The target is a bacterial 3'-5' exonuclease: MDEALIISTQNRLSKEYVASLEAIRFDGEIVTVTESGHADEVCRELGCQKELGFDTESRPSFRRGVSYPVSLVQLSTHEKAYLFQLNGGGLPEGLINIFSDPSIKKIGVGLRDDIKKLKELASFEEKGFVDLGDIAAEKGIIQFGARALAARYLGRKIVKSAQKTNWARRDLTEKQKNYAATDAWVCLMIYPILLKDTNDYREYPVETPEDANG

The starting design is a 69-residue minibinder: MSYKERAKKAVEIYKKIVKEKGGGANTEEIEKYVKLLQAVIASTPEEEKDDDEERNDRQFLIRRLQDLA

Backbone model:
Amino acid sequence: MDEALIISTQNRLSKEYVASLEAIRFDGEIVTVTESGHADEVCRELGCQKELGFDTESRPSFRRGVSYPVSLVQLSTHEKAYLFQLNGGGLPEGLINIFSDPSIKKIGVGLRDDIKKLKELASFEEKGFVDLGDIAAEKGIIQFGARALAARYLGRKIVKSAQKTNWARRDLTEKQKNYAATDAWVCLMIYPILLKDTNDYREYPVETPEDANG
Amino acid sequence: MSYKERAKKAVEIYKKIVKEKGGGANTEEIEKYVKLLQAVIASTPEEEKDDDEERNDRQFLIRRLQDLA
């Protein structure tokens, strides 16, 4: 059997399995940031962190060739999630400084598109971004999304119900706040577990360790 | 053409690039990502609608192959 086929049949979590899991929800403090002075204060505090969970949200588009700018930036510690509502404005300078600071890890999933969209709002050189999908791929995992990684490494599911909602609205609902906070925070939770995973799929018929590491 | 068929064509394209380069820069890493892309393709049923997550997994790998090649 082809090595790729062995990996695929024995390493992908089914939708039915993921749906059966208990939901995960961020239960810490959620802080909504809308004013520039508040953003300055929060970013000074966040600038002292070594690692932050990161995500963004945009109003969804169902038309080809149309995408909306980033409406929400989430930065999370283990205890607090900060939801920066951009309100059609640019990026606060404090966020730009955090995104450019290599001493602060910004840990997320699928960061290529997020960073590209952020650069449409401001010019900066991104440093310290860690994409969990890249780590997973390096270890031979074939599901790279936050929901699959949470299921695999936390044994919990991320609920999708707020995913395709209007993130550009002025007053986010409690459901939206919880969803956005959870998406950023789970990246912090997955990261240390993912780093330690050796991916023991070798209980299947594989060659020598040299061949298996390919 | 479905997204799954596009991914299968990407596998063939990058296999050809590896064969033509013959051990040039990044060929080993390209081969690794081709194997992962084949694994993602094989892990999904041939039936209907692409699931967003499966499509995103394929696209993630294709973008990495594009960067490497």
């Amino acid at each position: 059997m082809d090595e790729a086929l062995i990996i695929s049949t024995q390493n992908r979590l089914s939708k039915e399995y993921v749906a059966s899991l208990e939901a995960i929800r961020f239960d810490g403090e959620i802080v909504t940031v809308t004013e520039s002075g508040h953003a300055d204060e929060v970013c000074r505090e966040l600038g002292c962190q070594k690692e932050l969970g990161f995500d963004t949200e945009s109003r969804p588009s169902f038309r080809r060739g149309v995408s909306y700018p980033v409406s929400l930036v989430q930065l999370s510690t283990h205890e607090k999630a900060y939801l920066f509502q951009l309100n059609g404005g640019g990026l606060p300078e404090g966020l730009i400084n955090i995104f450019s600071d290599p001493s602060i890890k910004k840990i997320g999933v699928g960061l290529r598109d997020d960073i590209k969209k952020l650069k449409e709002l401001a010019s900066f050189e991104e440093k310290g971004f860690v994409d969990l999908g890249d780590i997973a791929a390096e270890k031979g995992i074939i599901q790279f999304g936050a929901r699959a990684l949470a299921a695999r490494y936390l044994g919990r599911k991320i609920v999708k119900s707020a995913q395709k909602t209007n993130w550009a609205r002025r007053d986010l609902t409690e459901k939206q706040k919880n969803y956005a906070a959870t998406d950023a925070w789970v990246c912090l939770m997955i990261y240390p577990i993912l780093l330690k995973d050796t991916n023991d799929y070798r209980e299947y018929p594989v060659e020598t360790p040299e061949d298996a590491n390919g | 053409m479905s997204y799954k068929e596009r991914a299968k064509k990407a596998v063939e394209i990058y296999k050809k690039i590896v064969k033509e380069k013959g051990g040039g820069a990044n060929t080993e890493e390209i081969e690794k990502y081709v194997k992962l892309l084949q694994a993602v393709i094989a892990s999904t049923p041939e039936e209907e609608k692409d699931d967003d997550e499966e499509r995103n997994d394929r696209q993630f790998l294709i973008r990495r192959l594009q960067d490497l090649a």

The site includes a target helix bearing Gly133, Asp134, Ala137 and Glu138, and the following loop, which presents the hydrophobic Ile142 and Phe144. Around them lie the target's acidic Asp131 and basic Arg12, Lys15, Arg112, Lys160, Lys164 and Arg202. The binder meets this surface with its second and third helices.

None of these binders has been made or assayed, so all structures and effects on binding are predictions. Each mutant is built from and compared with the best design so far, called the parent.

## Mutant 1: positions 35 and 63

The binder substitutions are Lys35 to Arg and Arg63 to Asn. Lys35 has no lasting partner, while Arg63 pairs with target Asp113 but also lies against the positive target Arg112.

The pair is predicted to improve binding and is carried forward. Arg35 only grazes target Tyr201, and Asn63 still rests on Arg112. Relief of charge repulsion is a likely reason, although neither substitution is tried alone.

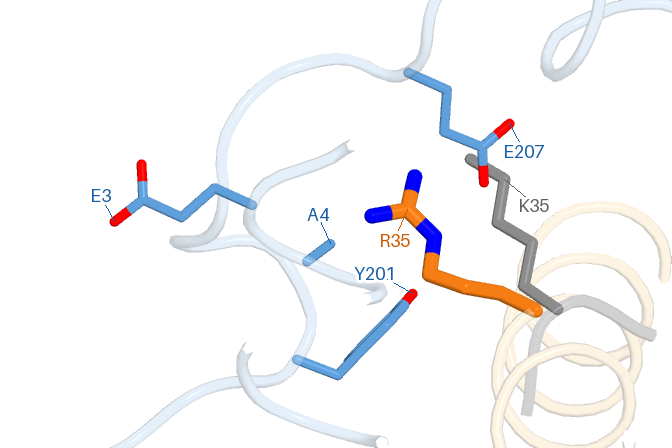
Lys35 to Arg near target Glu3, Tyr201 and Glu207, with the old side chain gray, the new one orange and target residues blue. Only one of the repeated predictions is pictured each time, with dashes for its possible hydrogen bonds; the text counts only contacts that most of the models share.

## Mutant 2: positions 53 and 60

Glu53 to Gln accompanies Phe60 to Gln in helix 3. Glu53 brushes target Arg12 and Arg147, whereas Phe60 covers target Gly133, Asp134 and Phe144.

This mutant is expected to hurt binding badly. Gln60 hydrogen-bonds to target Asp131 and Asp134, Gln53 skims target Ala148, and the binder shifts. The new bonds may not repay the loss of a broad aromatic surface.

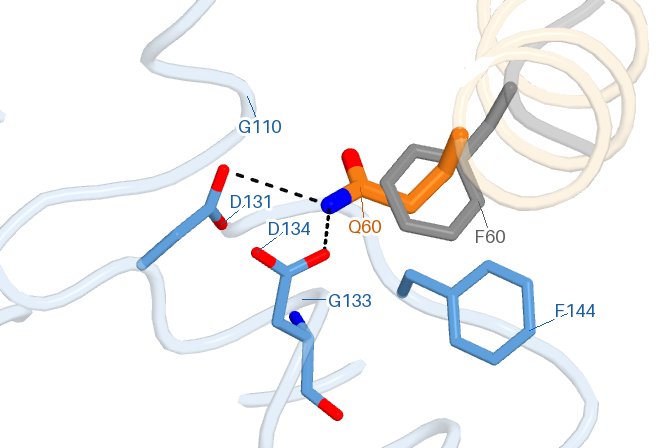
Phe60 to Gln among target Asp131, Gly133, Asp134 and Phe144.

## Mutant 3: positions 15 and 36

Lys15 to Gly alters a helix 1 residue that scarcely reaches target Asp211. Leu36 to Phe alters a helix 2 residue seated on target Ala137 and Gly140.

Together they are predicted to diminish binding sharply. The binder moves, with Phe36 keeping Ala137 but trading Gly140 for target Arg202. The ring may be too bulky here, and glycine may also destabilize helix 1.

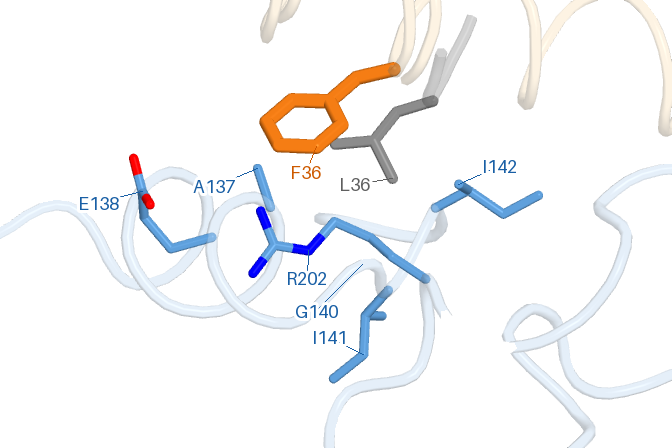
Leu36 to Phe beside target Ala137, Gly140 and Arg202.

## Mutant 4: positions 57 and 66

Here Asp57 to Val joins Gln66 to Tyr. Asp57 forms a salt bridge with target Arg12, lies against target Gln143 and Phe144, and hydrogen-bonds to the latter's backbone. Gln66 just reaches target Arg112.

The combination is predicted to be neutral, and the parent stays. Val57 retains only the packing against Phe144, and Tyr66 has no stable partner. New contacts, including a hydrogen bond from binder Ser43 to target Arg12, may offset the losses.

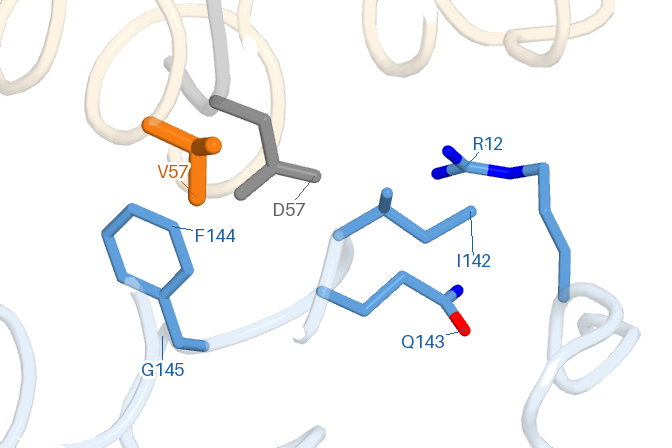
Asp57 to Val with target Arg12, Gln143 and Phe144.

## Mutant 5: positions 32 and 60

Lys32 to Ile is paired with Phe60 to Leu. Lys32 bridges to target Glu138 and leans on target Tyr201; Phe60 spans target Gly133, Asp134 and Phe144.

The pair is predicted to be strongly deleterious. Ile32 hardly reaches the target, Leu60 loses Asp134, and binder Asp57 and Arg64 lose their salt bridges. Leucine may seat helix 3 differently from the flat ring, though either substitution could be responsible.

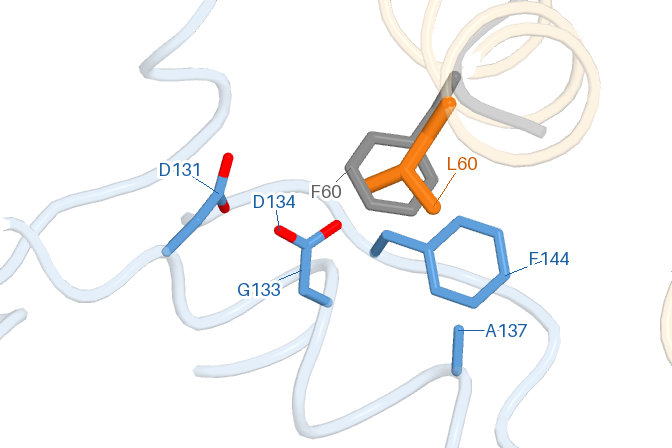
Phe60 to Leu against target Gly133, Asp134 and Phe144.

## Mutant 6: positions 28, 36 and 60

This mutant combines Glu28 to Asp, Leu36 to Ser and Phe60 to Leu. Glu28 pairs with target Arg202, Leu36 rests on target Ala137 and Gly140, and Phe60 covers its patch beside target Phe144.

These changes are predicted to impair binding severely. The shorter Asp28 loses Arg202, which now hydrogen-bonds to Ser36, and Leu60 again misses target Asp134. Reducing hydrophobic packing on both helices probably costs more than the new bond returns.

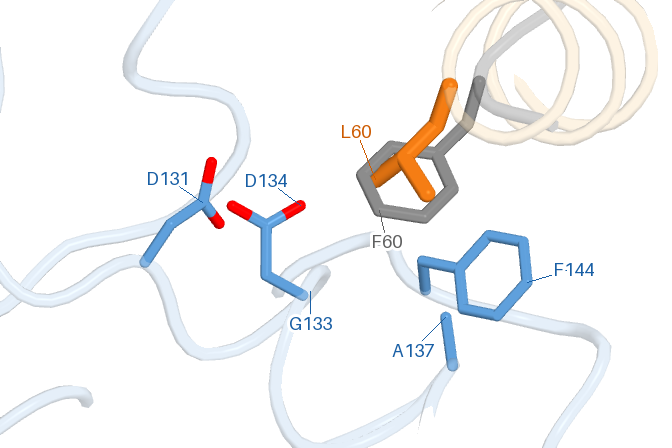
Phe60 to Leu near target Asp131, Asp134, Ala137 and Phe144.

## Mutant 7: positions 39, 54 and 60

The substitutions are Ala39 to Leu, Glu54 to His and Phe60 to Ala. On the target, Ala39 grazes Thr9 and Ile142, Glu54 lies against Arg12, and Phe60 meets Gly133, Asp134 and Phe144.

The set is expected to hurt. Ala60 keeps only a trace of contact with Phe144, while His54 stays on Arg12 and Leu39 settles onto Ile142. The penalty is milder than in the Leu60 mutants, so size at position 60 cannot explain everything; Leu39 may partly compensate.

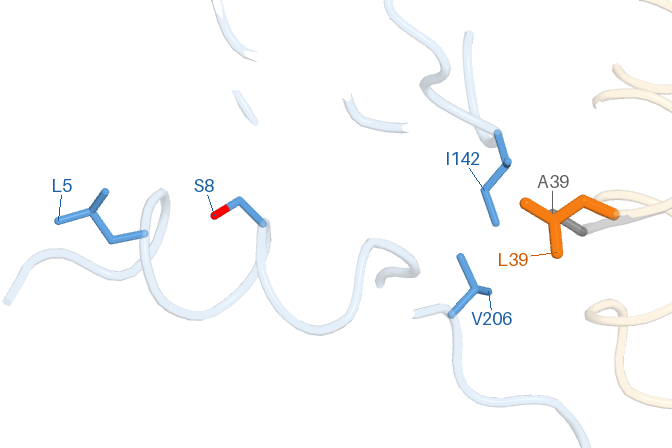
Ala39 to Leu among target Leu5, Ser8, Ile142 and Val206.

## Mutant 8: positions 28, 53 and 54

Three acidic residues change: Glu28 to Lys, Glu53 to Asp and Glu54 to Gly. Glu28 bridges to target Arg202, Glu53 brushes target Arg12 and Arg147, and Glu54 leans on Arg12.

Predicted binding is essentially unchanged, so the parent is kept. All three new residues make only glancing contacts, while binder Tyr33 and Leu36 gain packing. These glutamates appear dispensable in this setting.

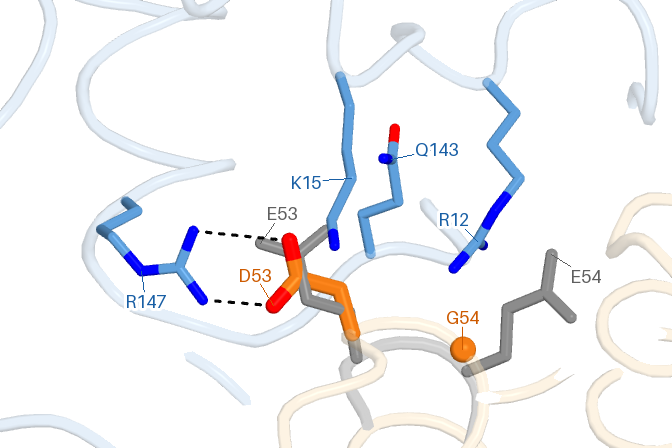
Glu53 to Asp and Glu54 to Gly near target Arg12, Lys15 and Arg147.

## Mutant 9: positions 60 and 63

Phe60 to Leu now comes with Asn63 to Val. The ring lies over target Gly133, Asp134 and Phe144, and Asn63 touches target Arg112.

The mutant is predicted to diminish binding greatly. Val63 preserves the Arg112 contact, but Leu60 gives up Asp134, and the salt bridges of binder Asp57 and Arg64 disappear. The same losses occur in mutant 5, which points toward the shared leucine without isolating it.

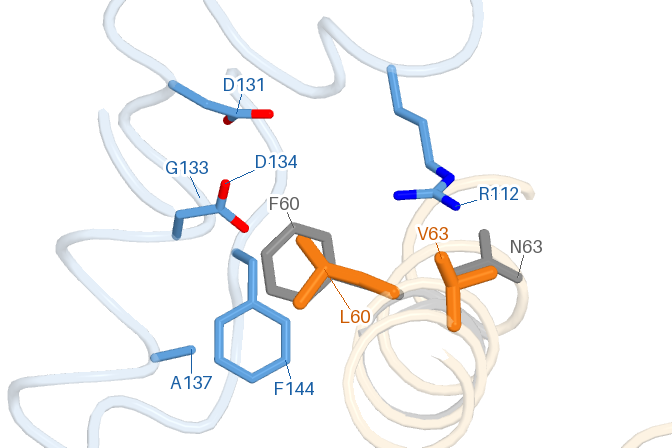
Phe60 to Leu and Asn63 to Val with target Arg112, Asp134 and Phe144.

## Mutant 10: positions 64 and 67

Arg64 to Asn and Asp67 to Trp alter the end of helix 3. Arg64 pairs with target Asp131 and Asp134, and Asp67 with target Arg112.

The effect is predicted to be highly deleterious. Asn64 hydrogen-bonds to Arg112 and Trp67 lies against it, but the salt bridges are gone. Neutral side chains probably complement this charged surface less well.

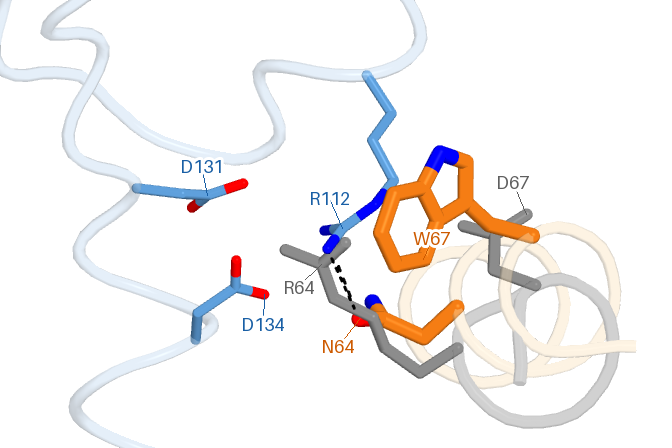
Arg64 to Asn and Asp67 to Trp facing target Arg112, Asp131 and Asp134.

## Mutant 11: positions 31, 32 and 38

Helix 2 receives Glu31 to Ala, Lys32 to Tyr and Gln38 to Glu. Of the old residues, only Lys32 consistently engages the target, at Glu138 and Tyr201.

This trio is predicted to boost binding, and the mutant becomes the parent. Tyr32 hydrogen-bonds to the backbone of target Ala137 and Gly140 and rests against target Arg202. As the binder shifts, its Leu36 and Val40 reach target Phe144 and its Ser43 bonds to target Arg12, although its Arg64 loses its salt bridges. Ala31 and Glu38 have no regular partners, so tyrosine is the likeliest contributor, though it is not tried alone.

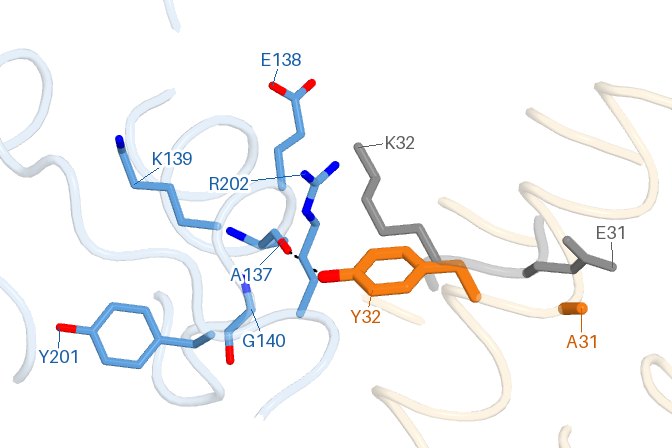
Lys32 to Tyr and Glu31 to Ala near target Ala137, Gly140 and Arg202.

## Mutant 12: positions 43 and 60

Ser43 to Tyr is combined with Phe60 to Lys. Ser43 hydrogen-bonds to target Arg12, and Phe60 still covers target Gly133, Asp134 and Phe144.

The pair is expected neither to help nor to hurt, and is not retained. Tyr43 bonds to Arg12 through its backbone and meets target Ile142. Lys60 lies along Gly133 and Phe144 while forming salt bridges with target Asp131 and Asp134. Its long chain and positive tip may together stand in for the ring, or Tyr43 may mask a loss.

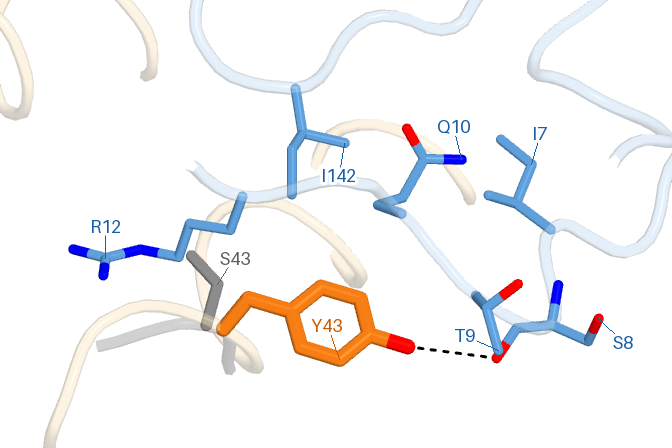
Ser43 to Tyr beside target Ser8, Arg12 and Ile142.

## Mutant 13: positions 15, 42 and 64

The binder takes Lys15 to Ser, Ala42 to Leu and Arg64 to Ala. The first two have no persistent target contact, and Arg64 now only brushes target Asp134.

The substitutions are predicted to impair binding. Ser15 and Leu42 remain unengaged, and Ala64 grazes target Arg112. Binder Leu36 parts from target Phe144, and binder Asn63 from Arg112. Contacts at the substituted positions do not explain the result.

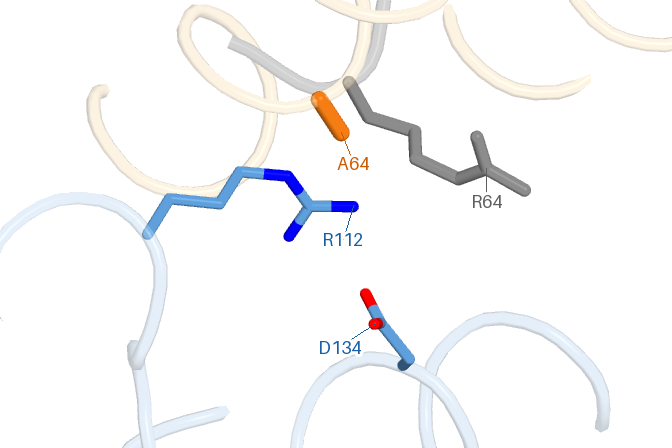
Arg64 to Ala with target Arg112 and Asp134.

## Mutant 14: positions 57, 60 and 67

Helix 3 carries Asp57 to Asn, Phe60 to Leu and Asp67 to Trp. On the target, Asp57 holds Gln143 and Phe144, Phe60 spans Gly133, Asp134 and Phe144, and Asp67 pairs with Arg112.

This combination is predicted to be deleterious. Asn57 and Leu60 pack only against Phe144, and Trp67 finds no lasting partner. Losing a backbone hydrogen bond, a salt bridge and some packing at once plausibly accounts for the decline.

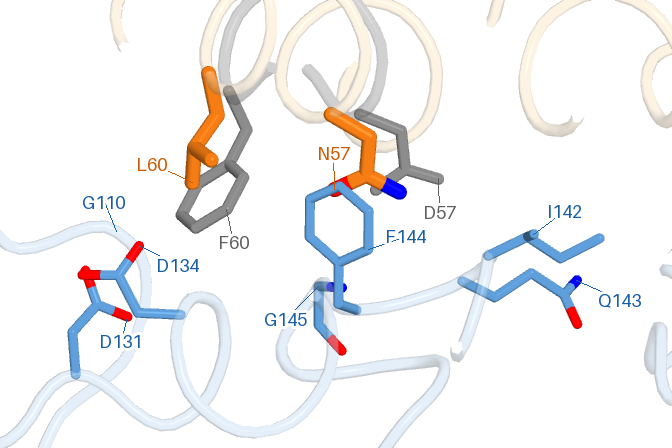
Asp57 to Asn and Phe60 to Leu near target Asp134, Gln143 and Phe144.

## Mutant 15: positions 35 and 39

Arg35 to Leu and Ala39 to Val lie one turn apart in helix 2. Arg35 rests on target Met1, and Ala39 lightly touches target Ile142.

They are expected to hurt binding greatly. Leu35 skims target Pro205, Val39 gains nothing on Ile142, and binder Leu36 slips off target Gly140. These modest changes leave the size of the penalty unexplained, although branched valine is generally less suited to helices than alanine.

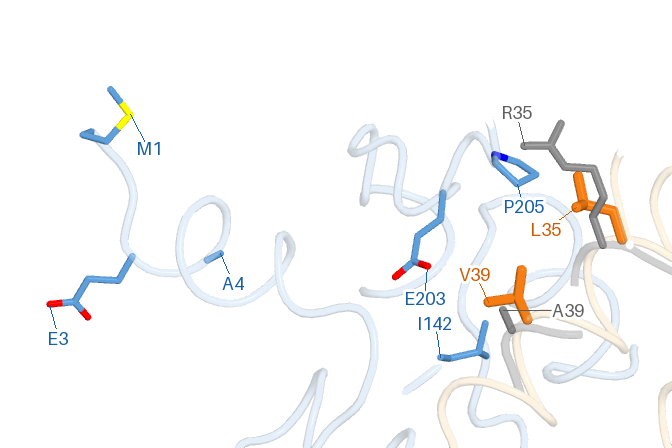
Arg35 to Leu and Ala39 to Val near target Met1, Ile142 and Pro205.

## Mutant 16: positions 39 and 57

Ala39 to Gly accompanies Asp57 to Trp. Ala39 sits at the edge of target Ile142, while Asp57 lies on target Gln143 and Phe144 and bonds to the latter's backbone.

The pair is predicted to impair binding markedly. Trp57 bonds to the Ile142 backbone and contacts Ile142 and Phe144, but binder Leu36 and Val40 both lose Phe144. The large indole may displace helix 2, which glycine could also weaken.

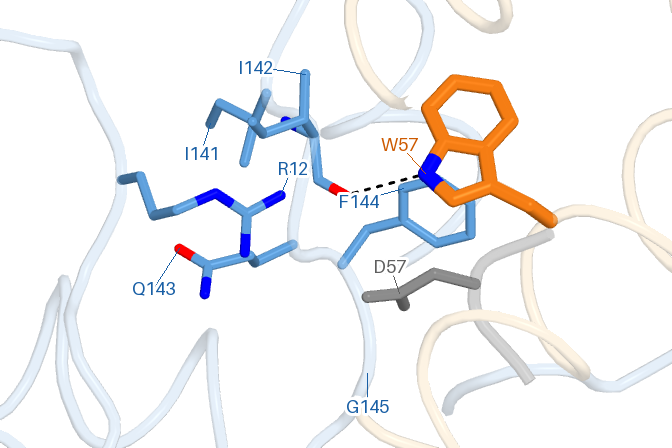
Asp57 to Trp against target Ile142, Gln143 and Phe144.

## Mutant 17: positions 32 and 67

The substitutions are Tyr32 to Gln and Asp67 to Tyr. Tyr32 bonds to the target backbone at Ala137 and Gly140 and leans on target Arg202; Asp67 pairs with target Arg112.

They are predicted to diminish binding steeply. Gln32 hydrogen-bonds to Arg202 instead of the backbone, and Tyr67 merely grazes Arg112. The binder probably loses an anchor at each end of the interface, though their shares cannot be separated.

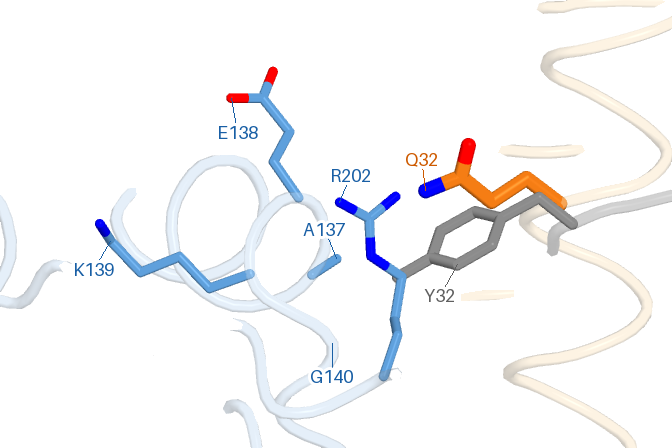
Tyr32 to Gln beside target Ala137, Gly140 and Arg202.

## The resulting design

The best design overall is mutant 11, which carries Glu31 to Ala, Lys32 to Tyr, Lys35 to Arg, Gln38 to Glu and Arg63 to Asn. It is predicted to bind better than the starting design, and its interface is modelled with confidence.

Its sequence is: MSYKERAKKAVEIYKKIVKEKGGGANTEEIAYYVRLLEAVIASTPEEEKDDDEERNDRQFLINRLQDLA

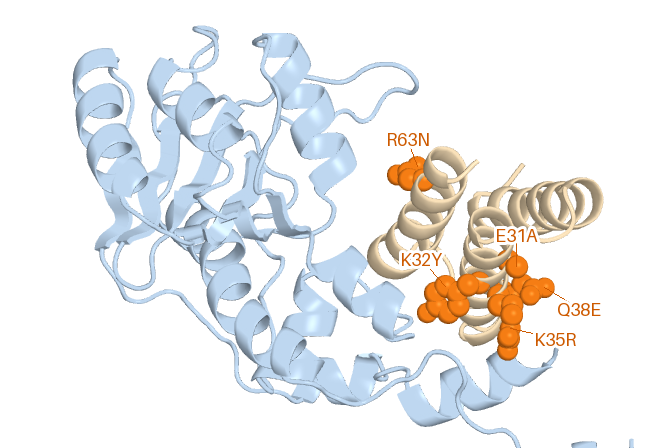
The final complex, with the target pale blue, the binder pale orange and side chains that differ from the start as orange spheres.

The predictions favor a hydrophobic center in which binder Leu36, Val40, Phe60 and Leu61 gather around target Phe144. Position 60 appears to suit an aromatic ring, with lysine a possible alternative that combines packing with charge pairing. At position 32 they favor tyrosine, which reaches the target backbone at Ala137 and Gly140.

Around this center, the favored design sets neutral Asn63 and acidic Asp67 against target Arg112, Ser43 against target Arg12, and acidic residues 51 to 54 toward target Lys15, Lys160 and Lys164. Binder Asp57 bonds to the target backbone, though valine is tolerated there in one mutant.

Because substitutions always come in groups, the cautions are inferences. The predictions argue against a positive charge at binder position 63, leucine, glutamine or alanine at 60, phenylalanine or serine at 36, tryptophan at 57, aromatic residues at 67, and shortening Arg64. A new hydrogen bond is unlikely to help if it costs the central packing.